# Substitutions in a nanobody designed against a lipoate–protein ligase

The target was a lipoate–protein ligase from unclassified Candidatus Bathyarchaeota.

Target sequence: MIGTSELKAQGGKLIRVECDVHERSNVVMRLIITGDFFLHPEEAIEELEGSLLMLRAEPEILTSHIQSFFAKEYTLVGAKPEDFVNAILNAISDAKAGKQ

Starting nanobody, numbered sequentially rather than by an antibody scheme: QVQLQESGGGLVQPGGSLRLSCAASGSIFRKMAVGWYRQTPGNQRELVATITSLGVTSYADSLKGRFTISRENAENTVYLQMNSLKPEDTAIYYCKYVRLASRRIILEYWGQGTQVTVSS

Co-folded model of the target and the binder:
């Protein structure tokens, strides 16, 4: 099940998410985050994307995971961790609503 | 070049326990997420348990806490401890490794499967 979202963070930066959720097991099979926010180190976005693989696509689990990820040291400009939570949850919800 | 080998299956009485192992060859194990699946004849593979590359675990709701997934990065191995086994747990058990590669390509690897039979 494929879902997408686009969210404009406070300060005007774009966060776009594309995901694929396995229907029967309800786990994240793929999740890609793009946008014009600044996140350093550059590897951080791919680390977040990779750490979500095989994670259960449930709001409480996803929220806790993303918050824990952003509790580490990083430089994030143009967005806040809760913007990523919301963008990812919106993409997951879209995937489940748009069963194709 | 990742090769997966499941082991630890067999015949067990109801209420018994088994520990399945899935060993991976290769240097990238720490970046892999792992799922255990099971399959009965005529049915699709169903997810039993997962462990992410960061060690976050999850389980199918129907297992009632009887199974525990764990990983040992030093041994490139994921384990599935199965307790309080029931005849309904009889299946072929498969491990699946998944990782995010360069350019956001998802790579998947399946094991060959190991038979678990629960009967008196």
């Amino acid at each position: 099940m494929i879902g997408t979202s686009e969210l404009k963070a406070q300060g005007g930066k774009l966060i776009r998410v594309e995901c694929d959720v396995h229907e029967r097991s309800n786990v994240v099979m793929r999740l890609i985050i793009t946008g014009d926010f600044f996140l350093h180190p550059e590897e951080a976005i791919e680390e977040l994307e990779g750490s979500l693989l095989m994670l259960r696509a449930e709001p409480e689990i996803l929220t806790s995971h993303i918050q824990s990820f952003f509790a580490k040291e990083y430089t994030l400009v143009g967005a806040k961790p809760e913007d990523f939570v919301n963008a990812i949850l919106n993409a997951i919800s879209d995937a489940k609503a748009g069963k194709q | 070049q990742v090769q997966l080998q499941e082991s630890g299956g067999g015949l067990v009485q109801p209420g018994g326990s088994l520990r399945l192992s899935c060993a991976a060859s290769g240097s990238i194990f720490r970046k892999m997420a792992v799922g255990w699946y099971r399959q009965t004849p005529g049915n699709q593979r169903e997810l039993v348990a997962t462990i992410t590359s960061l060690g976050v675990t999850s389980y199918a709701d129907s297992l009632k806490g009887r199974f525990t997934i764990s990983r040992e990065n030093a041994e490139n191995t994921v384990y599935l401890q199965m307790n309080s086994l029931k005849p309904e747990d009889t299946a072929i058990y498969y491990c699946k490794y998944v990782r995010l590669a360069s350019r956001r390509i998802i790579l998947e690897y399946w094991g060959q499967g190991t038979q678990v039979t629960v009967s008196s």

All structures and outcomes reported here were predicted by a model and, although plausible, have not been verified experimentally.

## CDR1, CDR2 and CDR3 along the target's strands

The first mutant changed binder glycine 35 to threonine and threonine 52 to methionine, and it greatly underperformed the starting sequence in silico. Gly35 had grazed target Met54, while Thr52 had rested on target Leu55. The mutant could not be placed reliably, perhaps because one or both larger side chains crowded this strand.

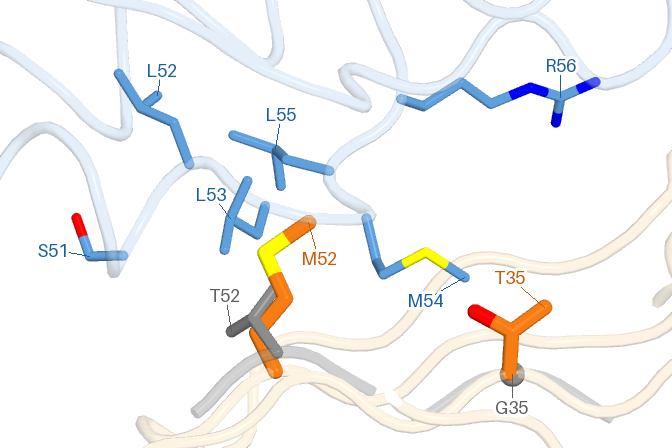
Glycine 35 to threonine and threonine 52 to methionine, overlaid on the earlier pose near target Met54 and Leu55, with old side chains gray, new ones orange and target residues blue. Throughout, dashed lines are the polar contacts of just the one model drawn; the text counts only contacts that most of the models share.

Changing serine 53 to threonine and isoleucine 106 to valine left predicted performance about level, so the parent sequence was retained. Either residue at 53 only brushed target Gly50 and Ser51. Val106 kept target Arg30 but lost target Leu53, which binder Leu100 picked up. Binder Arg104 lost its salt bridge to target Glu49, binder Arg103 took over its hydrogen bond to the target Ile33 backbone, and binder Lys96 reached target Met54. These gains and losses may have cancelled.

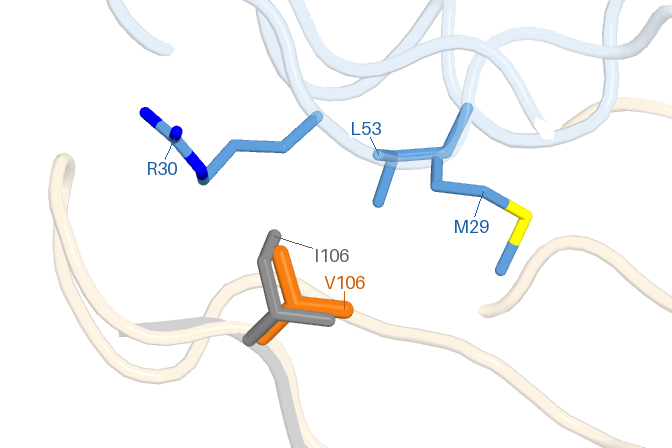
Isoleucine 106 to valine, beside target Met29, Arg30 and Leu53.

With threonine 50 to phenylalanine and serine 53 to proline, the nanobody underperformed severely in silico. Thr50 had lain against target Met54 and hydrogen-bonded to its backbone. Phenylalanine lacks the necessary hydroxyl, and proline could distort CDR2; either might explain why no dependable binding mode emerged.

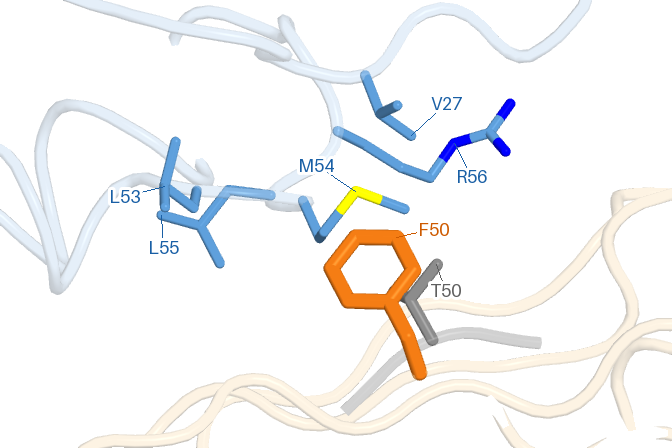
Threonine 50 to phenylalanine, near target Val27, Met54 and Arg56.

The single substitution of valine 98 to leucine outperformed the parent sequence in silico and was carried forward. Val98 had contacted only target Met54, whereas the longer leucine also reached target Met29. Binder Lys96 gained contact with target Met54, and binder Ser58 drew away from target Arg56. Fuller nonpolar coverage of the two methionines probably accounted for the gain.

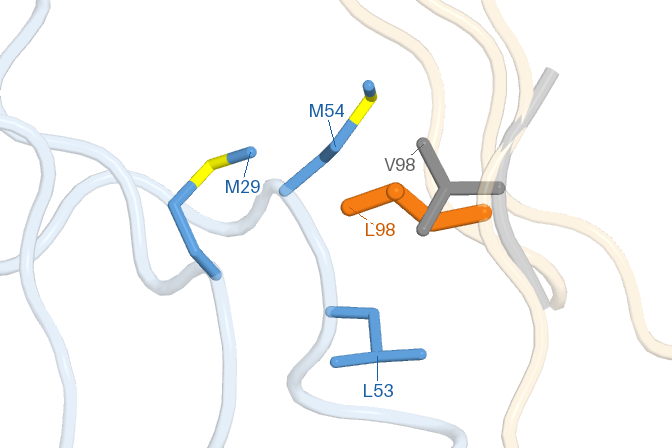
Valine 98 to leucine, with target Met29, Leu53 and Met54.

A mutant combining leucine 54 to serine with leucine 98 to tryptophan underperformed by a wide margin in silico. Binder Leu54 had touched target Ser51, and Leu98 the two target methionines, but the mutant's position was uncertain. Tryptophan may have been too bulky, although its effect could not be separated from that of serine.

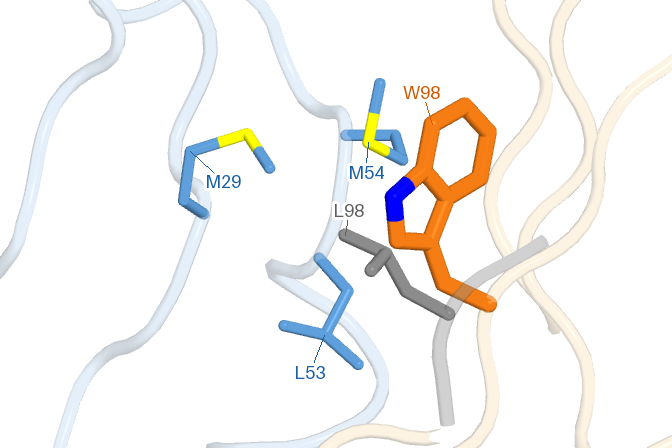
Leucine 98 to tryptophan, with target Met29, Leu53 and Met54.

Threonine 50 to arginine, paired with leucine 98 to isoleucine, also underperformed heavily in silico and gave no trustworthy complex. A long, charged arginine would be unlikely to reproduce the short hydrogen bond from Thr50 to the target Met54 backbone. Isoleucine, which branches closer to the main chain than leucine, may also have fitted the target methionines less well.

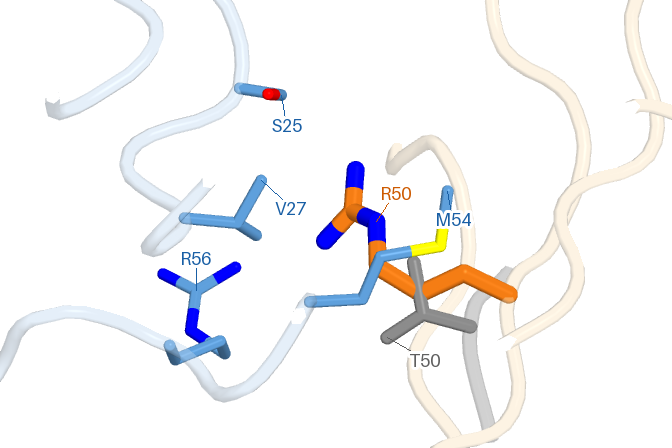
Threonine 50 to arginine, near target Ser25, Val27, Met54 and Arg56.

## CDR2 at the target's helices and CDR3 at its strands

Substituting leucine 54 to tyrosine and valine 56 to isoleucine produced a mutant that outperformed in silico and became the parent sequence. Binder Leu54 had met only target Ser51. Tyrosine kept that contact, added target His65 and Phe69, and hydrogen-bonded to target Glu47 and Lys72. Ile56 retained valine's contact with target Leu55 and extended to target His65. An aromatic ring with a polar tip appeared well suited to this mixed surface, though both substitutions may have contributed.

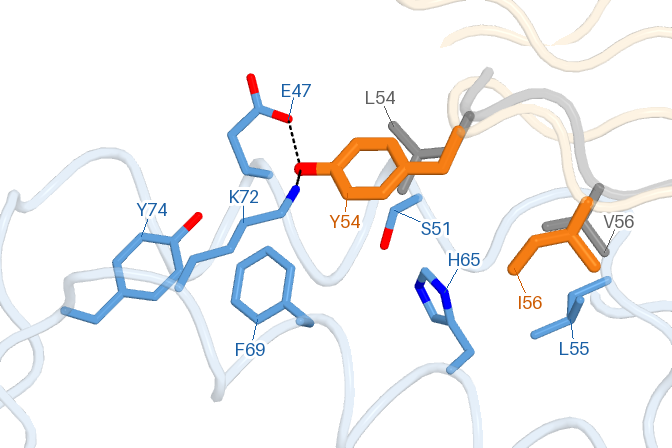
Leucine 54 to tyrosine and valine 56 to isoleucine, among target Glu47, Ser51, Leu55, His65, Phe69 and Lys72.

Serine 53 to threonine and isoleucine 106 to valine were then tried on this background, where the pair outperformed in silico and was kept. Thr53, like serine, scarcely reached target Gly50 and Ser51. Val106, like isoleucine, lay against target Arg30 and Leu53. These contacts did not explain the gain, although this time binder Arg104 kept its salt bridge and hydrogen bond.

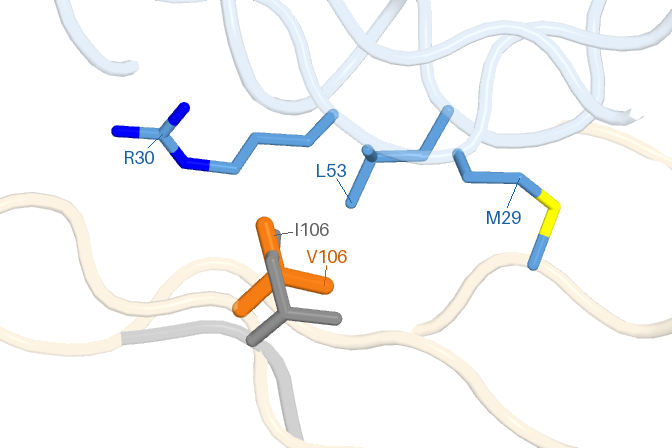
Isoleucine 106 to valine, with target Met29, Arg30 and Leu53.

Leucine 98 to glutamate caused the nanobody to underperform sharply in silico. In the parent sequence, Leu98 now contacted target Met29, Leu53 and Met54; glutamate kept only the last. A new contact between binder Gln44 and target Arg24 did not compensate. Placing a carboxylate in this hydrophobic patch probably added a desolvation cost to the lost packing.

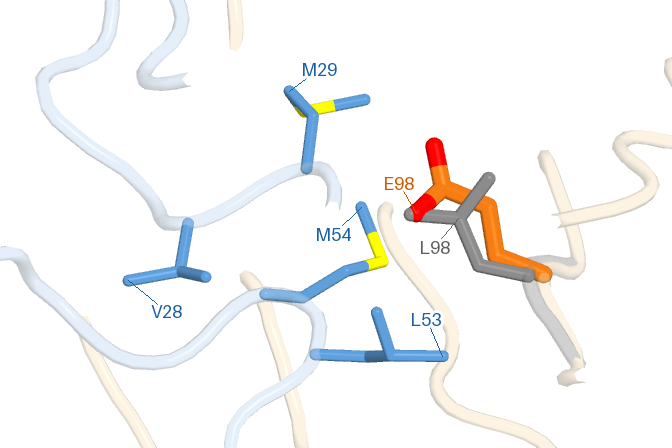
Leucine 98 to glutamate, near target Met29, Leu53 and Met54.

The mutant carrying tyrosine 54 to leucine and isoleucine 56 to valine underperformed in silico. Leucine still touched target Ser51 and His65, but lost target Phe69 and could not hydrogen-bond to target Glu47 or Lys72. Valine held target Leu55 but fell short of target His65. The result mirrored the earlier gain at these positions.

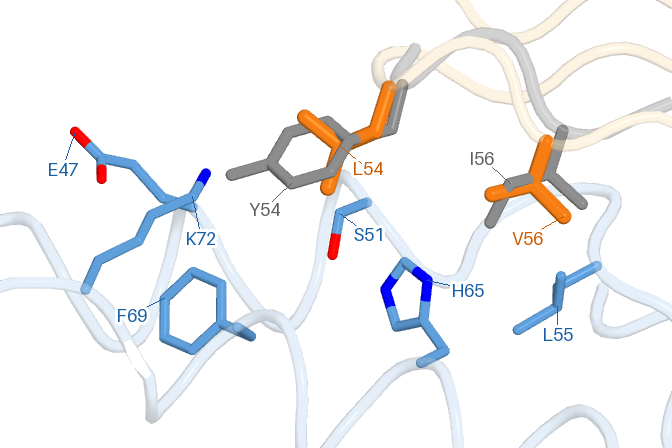
Tyrosine 54 to leucine and isoleucine 56 to valine, among target Glu47, Leu55, His65, Phe69 and Lys72.

Together, leucine 98 to phenylalanine and arginine 104 to lysine greatly underperformed the parent sequence in silico. Phe98 kept both target methionines but lost target Leu53, and binder Leu47 replaced binder Lys96 against target Met54. Lys104 stayed on target Ile32 but made neither arginine's hydrogen bond to the target Ile33 backbone nor its salt bridge to target Glu49. Positive charge alone thus seemed insufficient for those bonds, although the penalty could have come from either substitution.

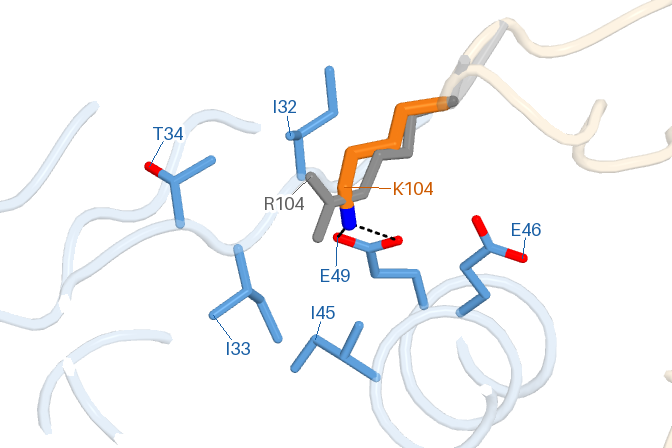
Arginine 104 to lysine, near target Ile32, Ile33 and Glu49.

## Around target Met54, Arg56 and His65

Serine 58 to threonine made no appreciable difference in silico and was not adopted. Threonine, with its extra methyl group, turned a glancing contact with target Arg56 into a closer one. Packing on that flexible loop side chain was apparently worth little.

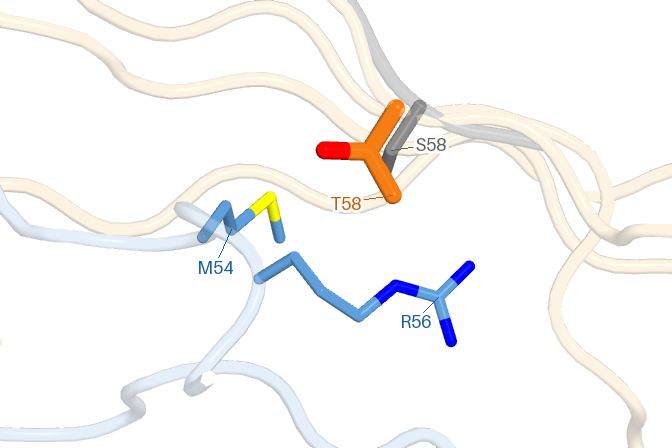
Serine 58 to threonine, beside target Met54 and Arg56.

When tyrosine 54 to leucine was combined with leucine 98 to valine, the mutant underperformed severely in silico. Binder position 54 lost target Glu47, Phe69 and Lys72, while position 98 lost target Met29 and Leu53. Elsewhere in the binder, Arg103 took over the polar bonds of Arg104, Leu100 left target Glu46, and Tyr37 met target Met54. Thinning two contact patches at once probably explained the large decline.

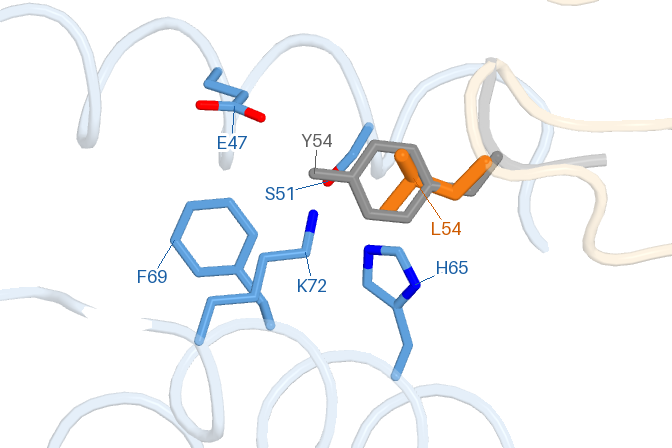
Tyrosine 54 to leucine, among target Glu47, Ser51, His65, Phe69 and Lys72.

On its own, isoleucine 56 to alanine underperformed in silico. Alanine lost target His65 and hardly reached target Leu55. Nearby binder Tyr54 also lost its contact with target Phe69 and its hydrogen bond to target Lys72, suggesting that Ile56 helped to position the tyrosine as well as covering the target itself.

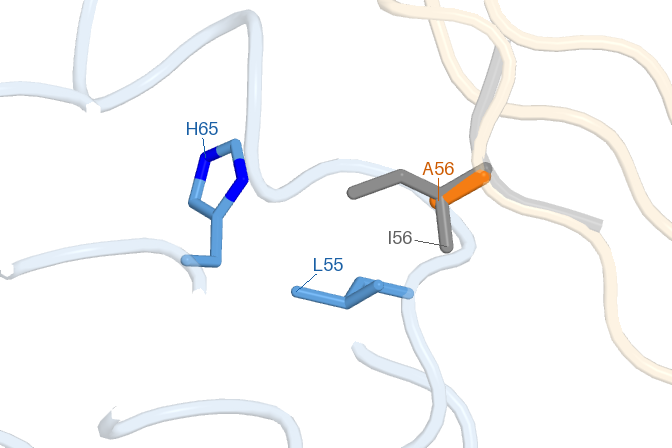
Isoleucine 56 to alanine, with target Leu55 and His65.

A change of lysine 96 to arginine performed on a par with the parent sequence in silico and was not kept. Both side chains lay against target Met54, a contact that their similar aliphatic stems could presumably supply equally well.

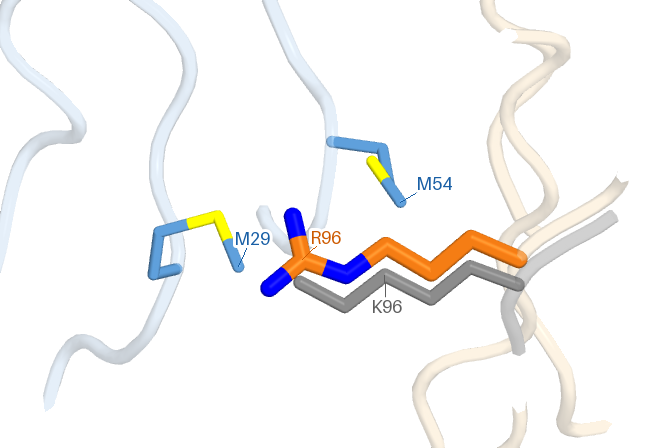
Lysine 96 to arginine, beside target Met29 and Met54.

Tyrosine 54 to histidine with isoleucine 56 to glutamine underperformed in silico. The shorter histidine lost tyrosine's hydrogen bonds and packing, merely skimming target Ser51 and Lys72. Gln56 remained on target Leu55 and hydrogen-bonded to target His65 instead of packing against it, which apparently did not offset the losses.

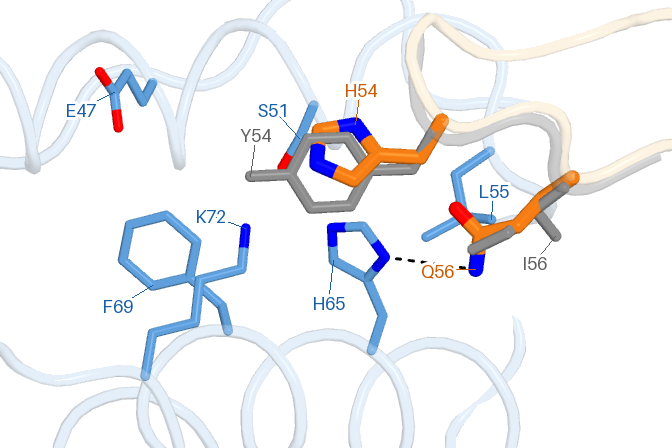
Tyrosine 54 to histidine and isoleucine 56 to glutamine, among target Ser51, Leu55, His65 and Lys72.

## The interface as a whole

The best design carried serine 53 to threonine, leucine 54 to tyrosine, valine 56 to isoleucine, valine 98 to leucine and isoleucine 106 to valine. It far outperformed the starting nanobody in silico, and its interface was predicted with confidence.

Final sequence: QVQLQESGGGLVQPGGSLRLSCAASGSIFRKMAVGWYRQTPGNQRELVATITTYGITSYADSLKGRFTISRENAENTVYLQMNSLKPEDTAIYYCKYLRLASRRIVLEYWGQGTQVTVSS

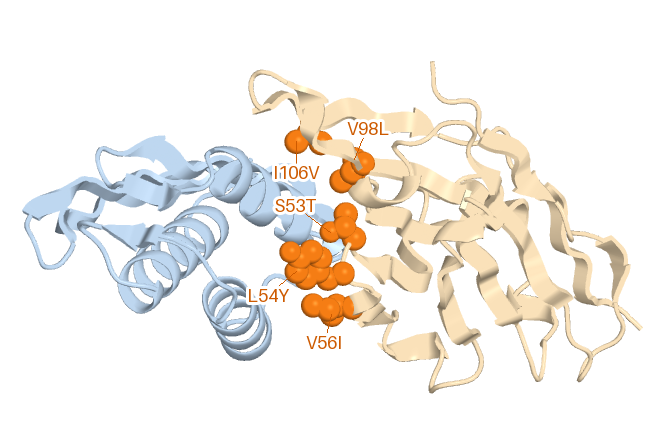
The final complex, with the target pale blue, the binder pale orange and side chains that differ from the start shown as orange spheres.

The predictions favored a medium-sized aliphatic side chain, leucine, at binder position 98 to cover target Met29, Leu53 and Met54. In CDR2 they favored Tyr54, with its ring against the target's helices and its hydroxyl reaching target Glu47 and Lys72, supported by hydrophobic Ile56. The best design also preserved two polar anchors: Thr50 on the target Met54 backbone, and Arg104 on target Glu49 and the target Ile33 backbone. Neither was tested alone. Thr53 and Val106 helped as a pair, and only in the later background, while positions 58 and 96 tolerated conservative substitutions.

The predictions disfavored a negative charge at binder position 98 and a very small side chain at 56. They also disfavored every combination that replaced Tyr54 or Arg104, enlarged Thr50, enlarged Gly35 and Thr52 together, or put an aromatic ring at 98.